Interviewer: The target is a DUF4936 domain-containing protein from Rhodocyclales, with this sequence: MTSTPVLGLYIYYRLRADLDADIAHASVRAMQAALERATGIAGRLLQRADDASTWMEIYEGVTEHAAFMHALERETAAHQLADVLASGSVRHLECFMEKR

The starting binder is a nanobody of 125 residues: AVQLQASGGGFVQPGGSLRLSCAASGFIFSLFAMGWFRQAPGKEREFVSAISWTDGTTYYADSVKGRFTISRDNSKNTVYLQMNSLRAEDTATYYCAATFWADLGLRLKEQYQYWGQGTQVTVSS

Predicted complex (target, then binder):
């Protein structure tokens, strides 16, 4: 029980400059919708305040760690989200637990 | 603090074997995929092998497939790399690394958040 923490996942990346940001936005939101259908976890999408080409996806309340990661990675691939990234950029992941 | 301590390197003749270990602390090991990378002098750090934390799926660079085996022991917070049929071109510093991604991009060094200091492997006659 104490070995299954509730996780927050924070994924950030930089978008390719030669792609319409509205297309990238639609792709990410479609992935998030599919992920929510599969997992019940609603995602948020933020833009860095001082850099419009840097976005952050937020997924909180994650208790089914392996199942969530499998779904996230599956939907990320299915919606081809690697293709929206700037050259050399990756989907960076930070994982947090609830501070008690 | 996160620590990844790689060990088990050394000098070995071509065709020989070594087993590398990477002991982890400071994070929940069972929630991280583990990878091995290597870097020879003057060359870029390159992917060697990785193992997923969710189901234990393994990944190998083509140059080591069939010769190297990655494994993990979550009870000891340790990942291993068994290296058989070693060749001169395997000479490098070997680094272990960790990421929360299960399978996505495990061949890319940029996906890994934590890195060990490395252990030297030298294959020479």
């Amino acid at each position: 029980m104490t070995s299954t923490p509730v996780l927050g996942l924070y994924i950030y990346y930089r978008l390719r400059a030669d792609l319409d940001a509205d297309i990238a936005h639609a792709s990410v939101r479609a992935m998030q919708a599919a992920l929510e259908r599969a997992t019940g976890i609603a995602g948020r999408l933020l833009q860095r305040a001082d850099d419009a080409s840097t976005w952050m996806e937020i997924y909180e309340g994650v208790t089914e760690h392996a199942a969530f990661m499998h779904a996230l990675e599956r939907e990320t691939a299915a919606h081809q989200l690697a293709d929206v990234l700037a050259s050399g950029s990756v989907r960076h992941l930070e994982c947090f637990m609830e501070k008690r | 603090a996160v620590q990844l301590q790689a060990s088990g390197g050394g000098f070995v003749q071509p065709g020989g074997s070594l087993r590398l270990s990477c002991a982890a602390s400071g994070f929940i090991f069972s929630l991280f995929a583990m990878g091995w990378f290597r870097q020879a002098p003057g060359k870029e750090r390159e992917f060697v092998s990785a193992i997923s934390w969710t189901d234990g799926t393994t990944y190998y660079a083509d140059s080591v497939k069939g010769r190297f085996t990655i494994s993990r022991d979550n009870s000891k917070n340790t990942v291993y790399l068994q290296m058989n049929s070693l060749r001169a071109e395997d000479t490098a510093t070997y680094y272990c690394a960790a990421t929360f991604w299960a399978d996505l991009g495990l061949r890319l060094k940029e996906q890994y958040q934590y890195w060990g200091q490395g252990t030297q492997v030298t294959v020479s006659s």

Where do they meet?

Designer: The structures and the changes in binding are all computed from predicted interfaces, not measured. Numbering runs sequentially along each chain, without an antibody scheme. The site spans a target helix, from His65 to Glu73, and neighbouring strands bearing Leu7, Ile11 and the stretch from His92 to Met97, with Val90 and Arg91 in a loop.

The binder's Leu31 in CDR1 and Trp53 and Thr54 in CDR2 face the helix. In CDR3, Phe100 and Trp101 reach both helix and strands, the backbone of residues 102 to 104 hydrogen-bonds to target Glu73, and Glu110, Gln111 and Gln113 follow the target's loop and adjoining strand.

Interviewer: Is p.Gln113Ile likely to make the binder stickier toward the target?

Designer: No, predicted binding is about unchanged. Gln113 hydrogen-bonds to the backbone of target Leu93, whereas isoleucine, with its nonpolar side chain, only grazes that residue. The bond seems to add little in this setting, and the starting design remains the running best.

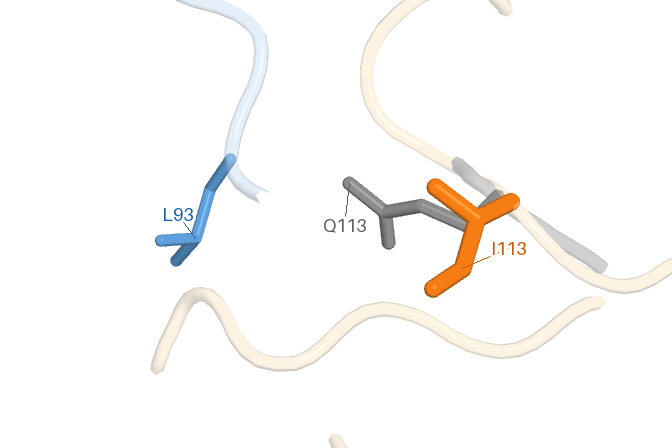
The p.Gln113Ile mutation beside target Leu93, with the old side chain gray, the new one orange and the target blue. Throughout, dashed lines are the polar contacts of just the one model drawn; some don't hold up in repeat predictions, and the text doesn't count them.

Interviewer: Assess whether p.Thr54Leu/p.Trp101Tyr damages binding.

Designer: It does; predicted binding suffers badly. Thr54 touches target Ala66 and hydrogen-bonds to His70. Trp101 nestles among target Ile11, Met69, Leu72, Glu73, Arg91 and Leu93, and bonds to the Arg91 backbone. The mutant cannot be placed reliably, so its contacts are unknown. Leucine lacks threonine's hydroxyl and tyrosine has a smaller ring than tryptophan, and either difference could matter.

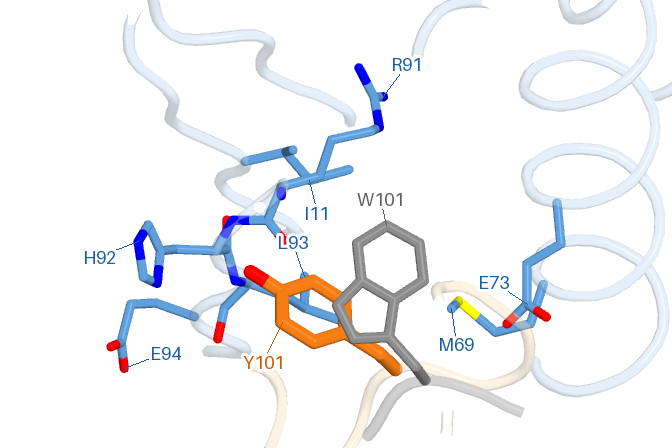
The p.Trp101Tyr mutation laid onto the earlier design's pose, among target Ile11, Met69, Glu73, Arg91 and Leu93.

Interviewer: Say what p.Leu31Val/p.Trp53Leu does to the interaction.

Designer: It is predicted to loosen it greatly. Leu31 rests against target His65, and Trp53 covers His65, Ala66 and Met69 on the helix. No dependable arrangement emerges for the mutant. Both replacements stay hydrophobic but are smaller, so lost coverage of the helix is a plausible cause.

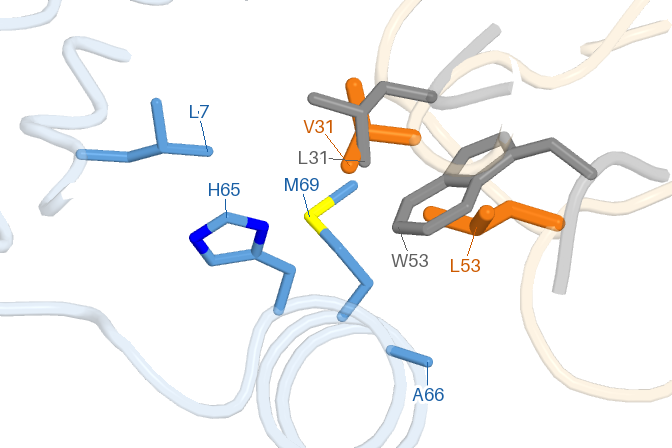
The p.Leu31Val/p.Trp53Leu mutations with target Leu7, His65, Ala66 and Met69.

Interviewer: For binding, is p.Thr54Leu/p.Asp103Val an upgrade or a downgrade?

Designer: A large predicted downgrade, with the binder's placement left uncertain. Asp103 bonds to target Glu73 through its backbone while holding a like charge nearby, so valine might have eased a repulsion. But the mutant also gives up Thr54, the partner of target His70. Both mutants carrying Leu54 fare badly, which casts suspicion on it without isolating it.

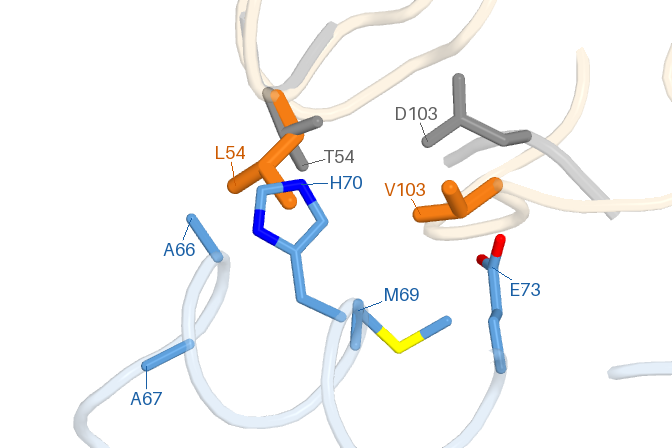
The p.Thr54Leu/p.Asp103Val mutations laid onto the earlier design's pose, near target Ala66, His70 and Glu73.

Interviewer: Is p.Asp55Trp likely to make the binder stickier?

Designer: No, it is expected to be far less sticky. Asp55, in CDR2, has no consistent contact with the target, and the mutant has no trustworthy pose, so contacts don't explain this. A bulky indole might disturb the loop that presents Trp53 and Thr54.

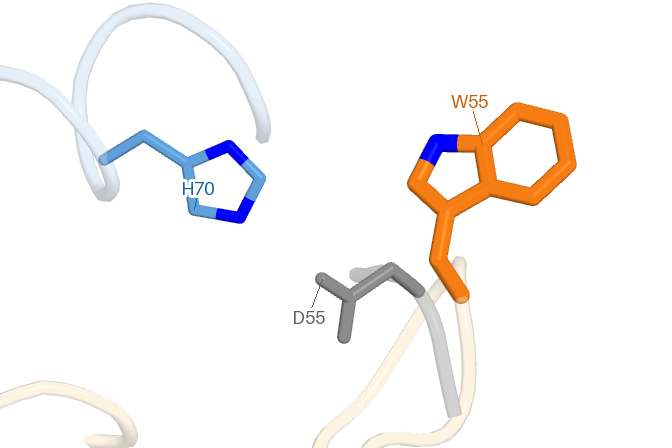
The p.Asp55Trp mutation laid onto the earlier design's pose, near target His70.

Interviewer: Does p.Phe100Ala/p.Asp103Arg damage binding?

Designer: It does; modelled binding suffers heavily. Phe100 lies against target Leu7, Leu9, Met69, Leu93 and Cys95, and alanine removes its ring. Arginine at 103 could complement target Glu73, but is much longer than aspartate. With the mutant's position unresolved, neither mutation can be singled out.

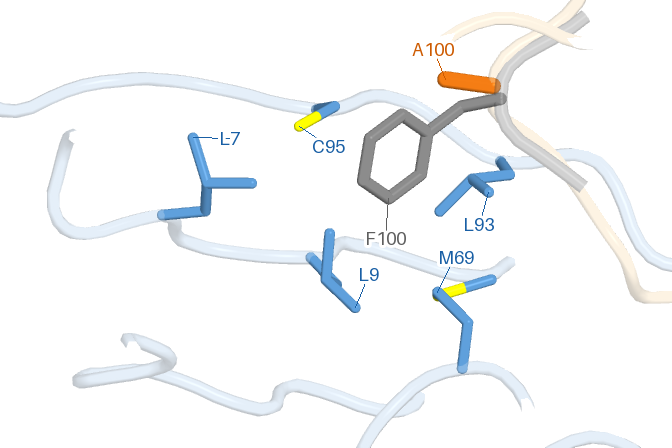
The p.Phe100Ala mutation laid onto the earlier design's pose, with target Leu7, Leu9, Met69, Leu93 and Cys95.

Interviewer: What does p.Gln111Tyr/p.Gln113Asn do to the interaction?

Designer: It tightens the predicted interaction. Gln111 touches only target Val90, while tyrosine's broad ring also reaches Arg91. Asn113 keeps the hydrogen bond to the target's Leu93 backbone and adds one to Glu94. Either gain may contribute, and both mutations go forward in the new running best.

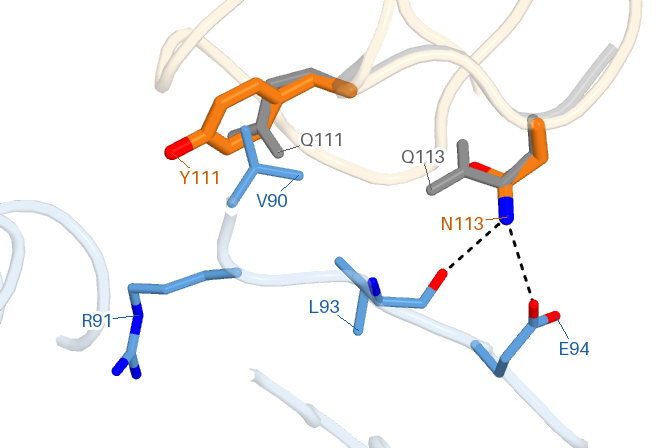
The p.Gln111Tyr/p.Gln113Asn mutations with target Val90, Arg91, Leu93 and Glu94.

Interviewer: Against that design, is p.Glu110Trp/p.Tyr111Glu an upgrade or a downgrade?

Designer: A steep downgrade in computed binding. Glu110 and Tyr111 both lean on target Val90, with the tyrosine also against Arg91. The mutant effectively swaps the acidic and aromatic positions and finds no convincing fit, suggesting that the order of these side chains matters.

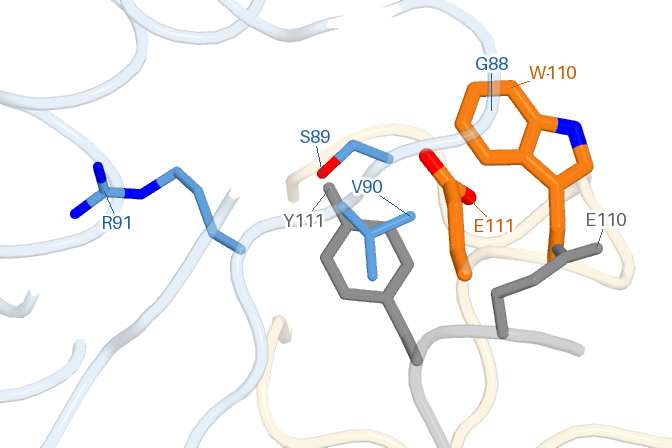
The p.Glu110Trp/p.Tyr111Glu mutations with target Gly88, Ser89, Val90 and Arg91.

Interviewer: Is p.Thr54Ser/p.Tyr111Gln likely to make the binder stickier?

Designer: No, the prediction is much less sticky, with no reliable view of the new contacts. Serine keeps a hydroxyl but drops the methyl group of Thr54, which sits against target Ala66 and His70. Returning to Gln111 removes the ring beside target Val90 and Arg91. Packing may therefore thin at both places.

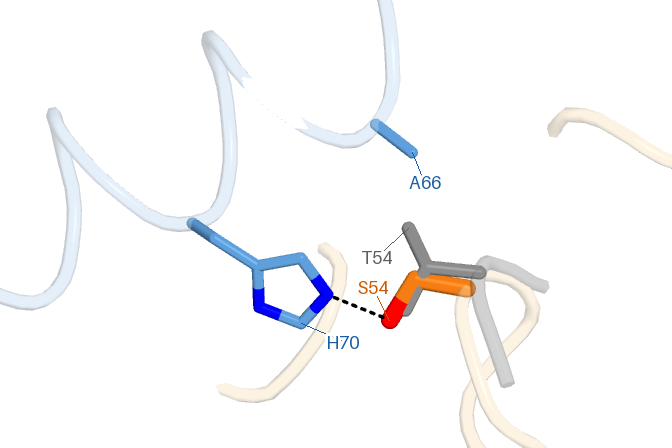
The p.Thr54Ser mutation with target Ala66 and His70.

Interviewer: Assess whether p.Leu31Ser/p.Asn113Gly damages binding.

Designer: It does; predicted binding falls sharply. Leu31 offers target His65 a nonpolar surface that serine lacks. Glycine removes the side chain at 113, where asparagine bonds to target Leu93 and Glu94, and makes the backbone more flexible. Either could hurt, but the mutant's pose is too uncertain to say.

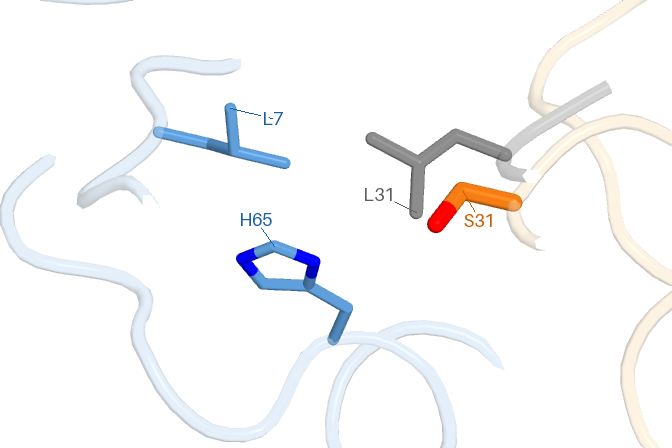
The p.Leu31Ser mutation with target Leu7 and His65.

Interviewer: Say what p.Asp55Glu does to the interaction.

Designer: It tightens the modelled interaction, and Glu55 joins the running best. Asp55 just brushes target His70 at this stage, and glutamate shows no persistent contact in this comparison, so the contacts leave the gain unexplained. Given the tryptophan result, a flexible acid with a little more reach may suit this position better than aromatic bulk.

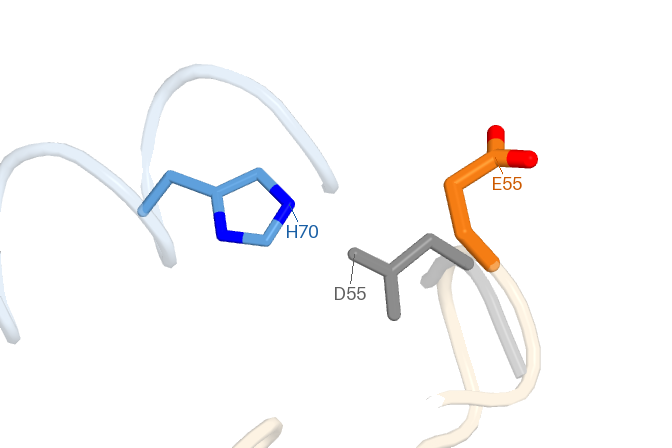
The p.Asp55Glu mutation near target His70.

Interviewer: Is p.Ala33Ser/p.Phe100Ala an upgrade or a downgrade?

Designer: A predicted upgrade, and both mutations are carried forward. Position 33, in CDR1, makes no regular target contact as either residue. Phe100 by now lies against target Leu93, Glu94 and Cys95, while alanine touches only Leu93, so added contact isn't the reason. Perhaps CDR3 settles better without the ring, or serine supports it from within the binder. The earlier loss with p.Phe100Ala/p.Asp103Arg evidently doesn't make the ring indispensable.

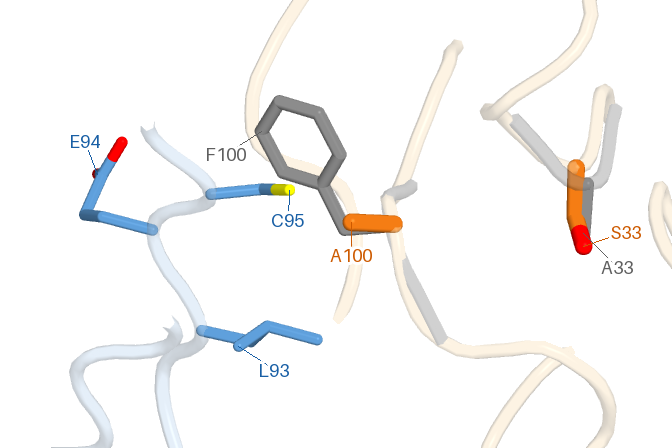
The p.Ala33Ser/p.Phe100Ala mutations with target Leu93, Glu94 and Cys95.

Interviewer: Is p.Ala102Leu likely to make the binder stickier?

Designer: No, it is predicted to be less sticky. Leucine keeps alanine's backbone bond to target Glu73 and adds contact with Met69 and His70. However, binder Thr54 loses both its hydrogen bond and its packing with His70, and a contact between binder Glu55 and His70, seen in this comparison, also goes. The larger side chain seems to displace CDR2 from that histidine.

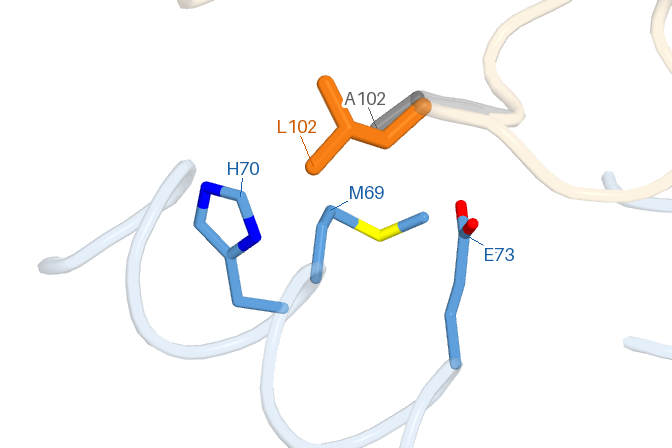
The p.Ala102Leu mutation with target Met69, His70 and Glu73.

Interviewer: Does p.Ala100Tyr/p.Tyr111Trp damage binding?

Designer: It does; computed binding suffers greatly. Tyr100 reaches target Cys95 as well as the Leu93 that alanine touches, and Trp111 meets target Val90 and Arg91 just as tyrosine does. Those contacts don't account for the drop, though the larger rings may be hard for CDR3 to accommodate.

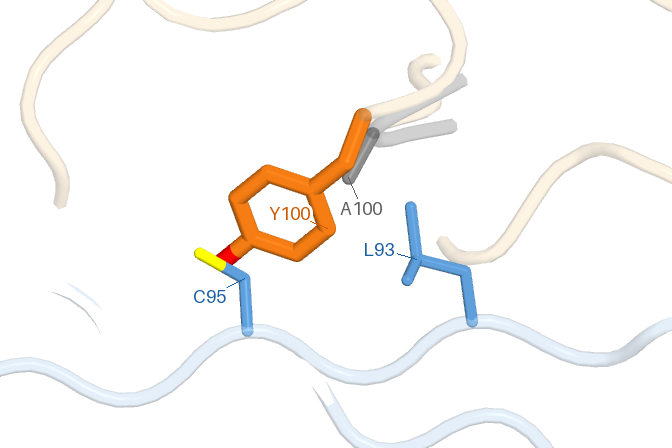
The p.Ala100Tyr mutation with target Leu93 and Cys95.

Interviewer: What does p.Ala100Tyr/p.Tyr111Ile do to the interaction?

Designer: It is expected to loosen it. Here Tyr100 spreads beyond target Leu93 to Leu7, Leu9, Met69 and Cys95, and binder Leu104 picks up target Thr76. Meanwhile Ile111 keeps target Val90 but misses Arg91, and Ile28 in the binder's CDR1 parts from target Met97. Those losses, or the bulk at 100, may outweigh the added contact.

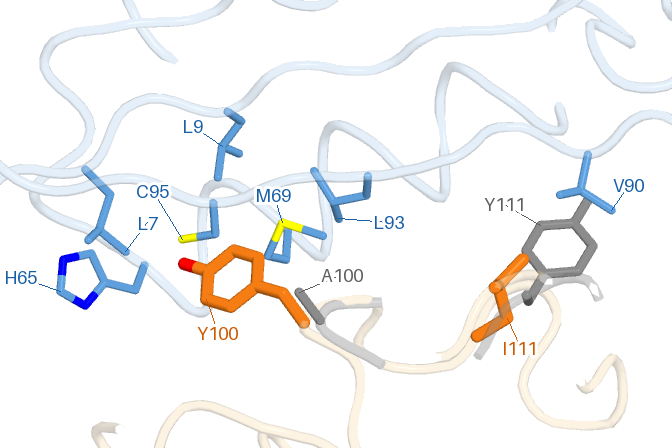
The p.Ala100Tyr/p.Tyr111Ile mutations with target Leu7, Leu9, Met69, Val90, Leu93 and Cys95.

Interviewer: Is p.Ala100Val/p.Glu110Phe an upgrade or a downgrade?

Designer: A major downgrade in predicted binding. Valine adds target Cys95 to the Leu93 contact, and Phe110 meets target Val90 as glutamate does. Elsewhere, binder Trp101 loses touch with target Ile11. A branched neighbour may shift the tryptophan, although the replacement of the acid at 110 could also be responsible.

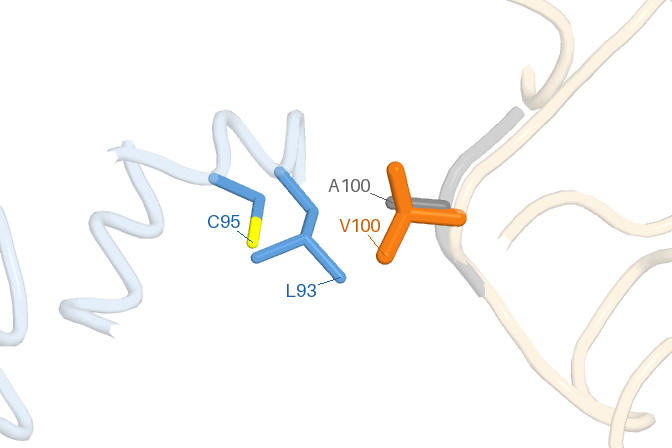
The p.Ala100Val mutation with target Leu93 and Cys95.

Interviewer: Is p.Leu104Phe likely to make the binder stickier?

Designer: No, it is modelled as less sticky. Like leucine, phenylalanine lies against target Glu73 and bonds to it through the backbone, and it extends to target Thr76 and Arg91 too. No lost contact explains the result. A rigid ring may simply suit that polar patch less well.

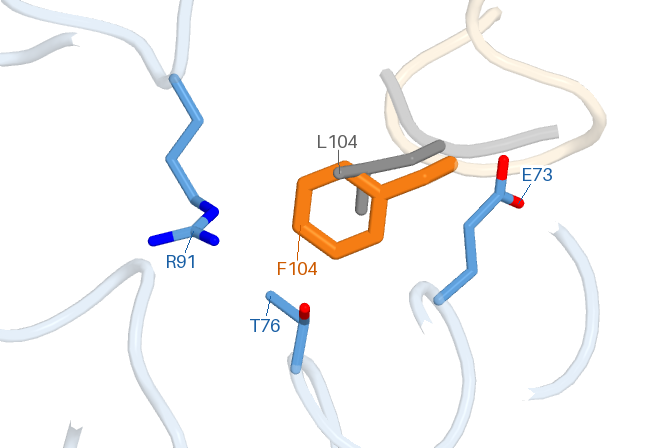
The p.Leu104Phe mutation with target Glu73, Thr76 and Arg91.

Interviewer: Assess whether p.Asn113Gln damages binding.

Designer: It does; predicted binding suffers. Glutamine keeps the hydrogen bond to target Glu94 but loses the one to the Leu93 backbone. In the starting design it bonds only to Leu93, and isoleucine replaces it at no clear cost. The shorter asparagine may be valuable because it reaches both partners at once.

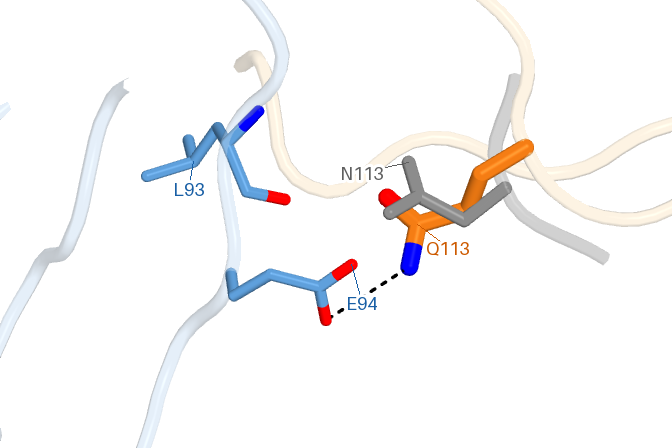
The p.Asn113Gln mutation with target Leu93 and Glu94.

Interviewer: Which design ranks best overall?

Designer: The one carrying p.Ala33Ser/p.Asp55Glu/p.Phe100Ala/p.Gln111Tyr/p.Gln113Asn. It is predicted to bind far better than the start, and its interface is modelled with confidence. Its sequence is: AVQLQASGGGFVQPGGSLRLSCAASGFIFSLFSMGWFRQAPGKEREFVSAISWTEGTTYYADSVKGRFTISRDNSKNTVYLQMNSLRAEDTATYYCAATAWADLGLRLKEYYNYWGQGTQVTVSS

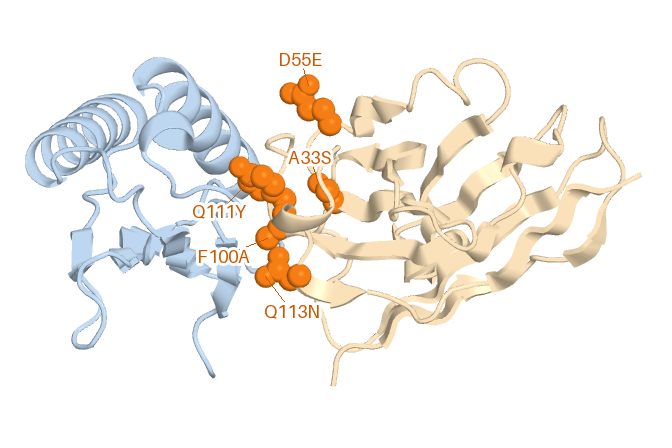
The whole final complex, with the target pale blue, the binder pale orange and the side chains that differ from the start as orange spheres.

Interviewer: What does this target want from a binder?

Designer: The predictions favor a tryptophan at binder position 101, lodged between the target's helix and strands, with Trp53 and Thr54 against the helix and Ile28 and Leu31 meeting target Met97 and Leu7. That rests on contacts and paired mutations, so each residue's share is uncertain. The backbone of binder residues 102 to 104 holds target Glu73, with alanine preferred over leucine at 102 and leucine over phenylalanine at 104.

Along the target's loop and strand, they favor binder Glu110 beside Val90, Tyr111 across Val90 and Arg91, and the short amide of Asn113 bonding to Leu93 and Glu94. They also favor glutamate at 55, and alanine at 100 together with serine at 33.

They disfavor tryptophan at 55, crowding around target His70, and the combinations that shrink the helix-facing side chains or enlarge position 100 while altering 110 or 111. Several mutants touch more of the target yet rank lower, so an added contact should be weighed against what it may displace.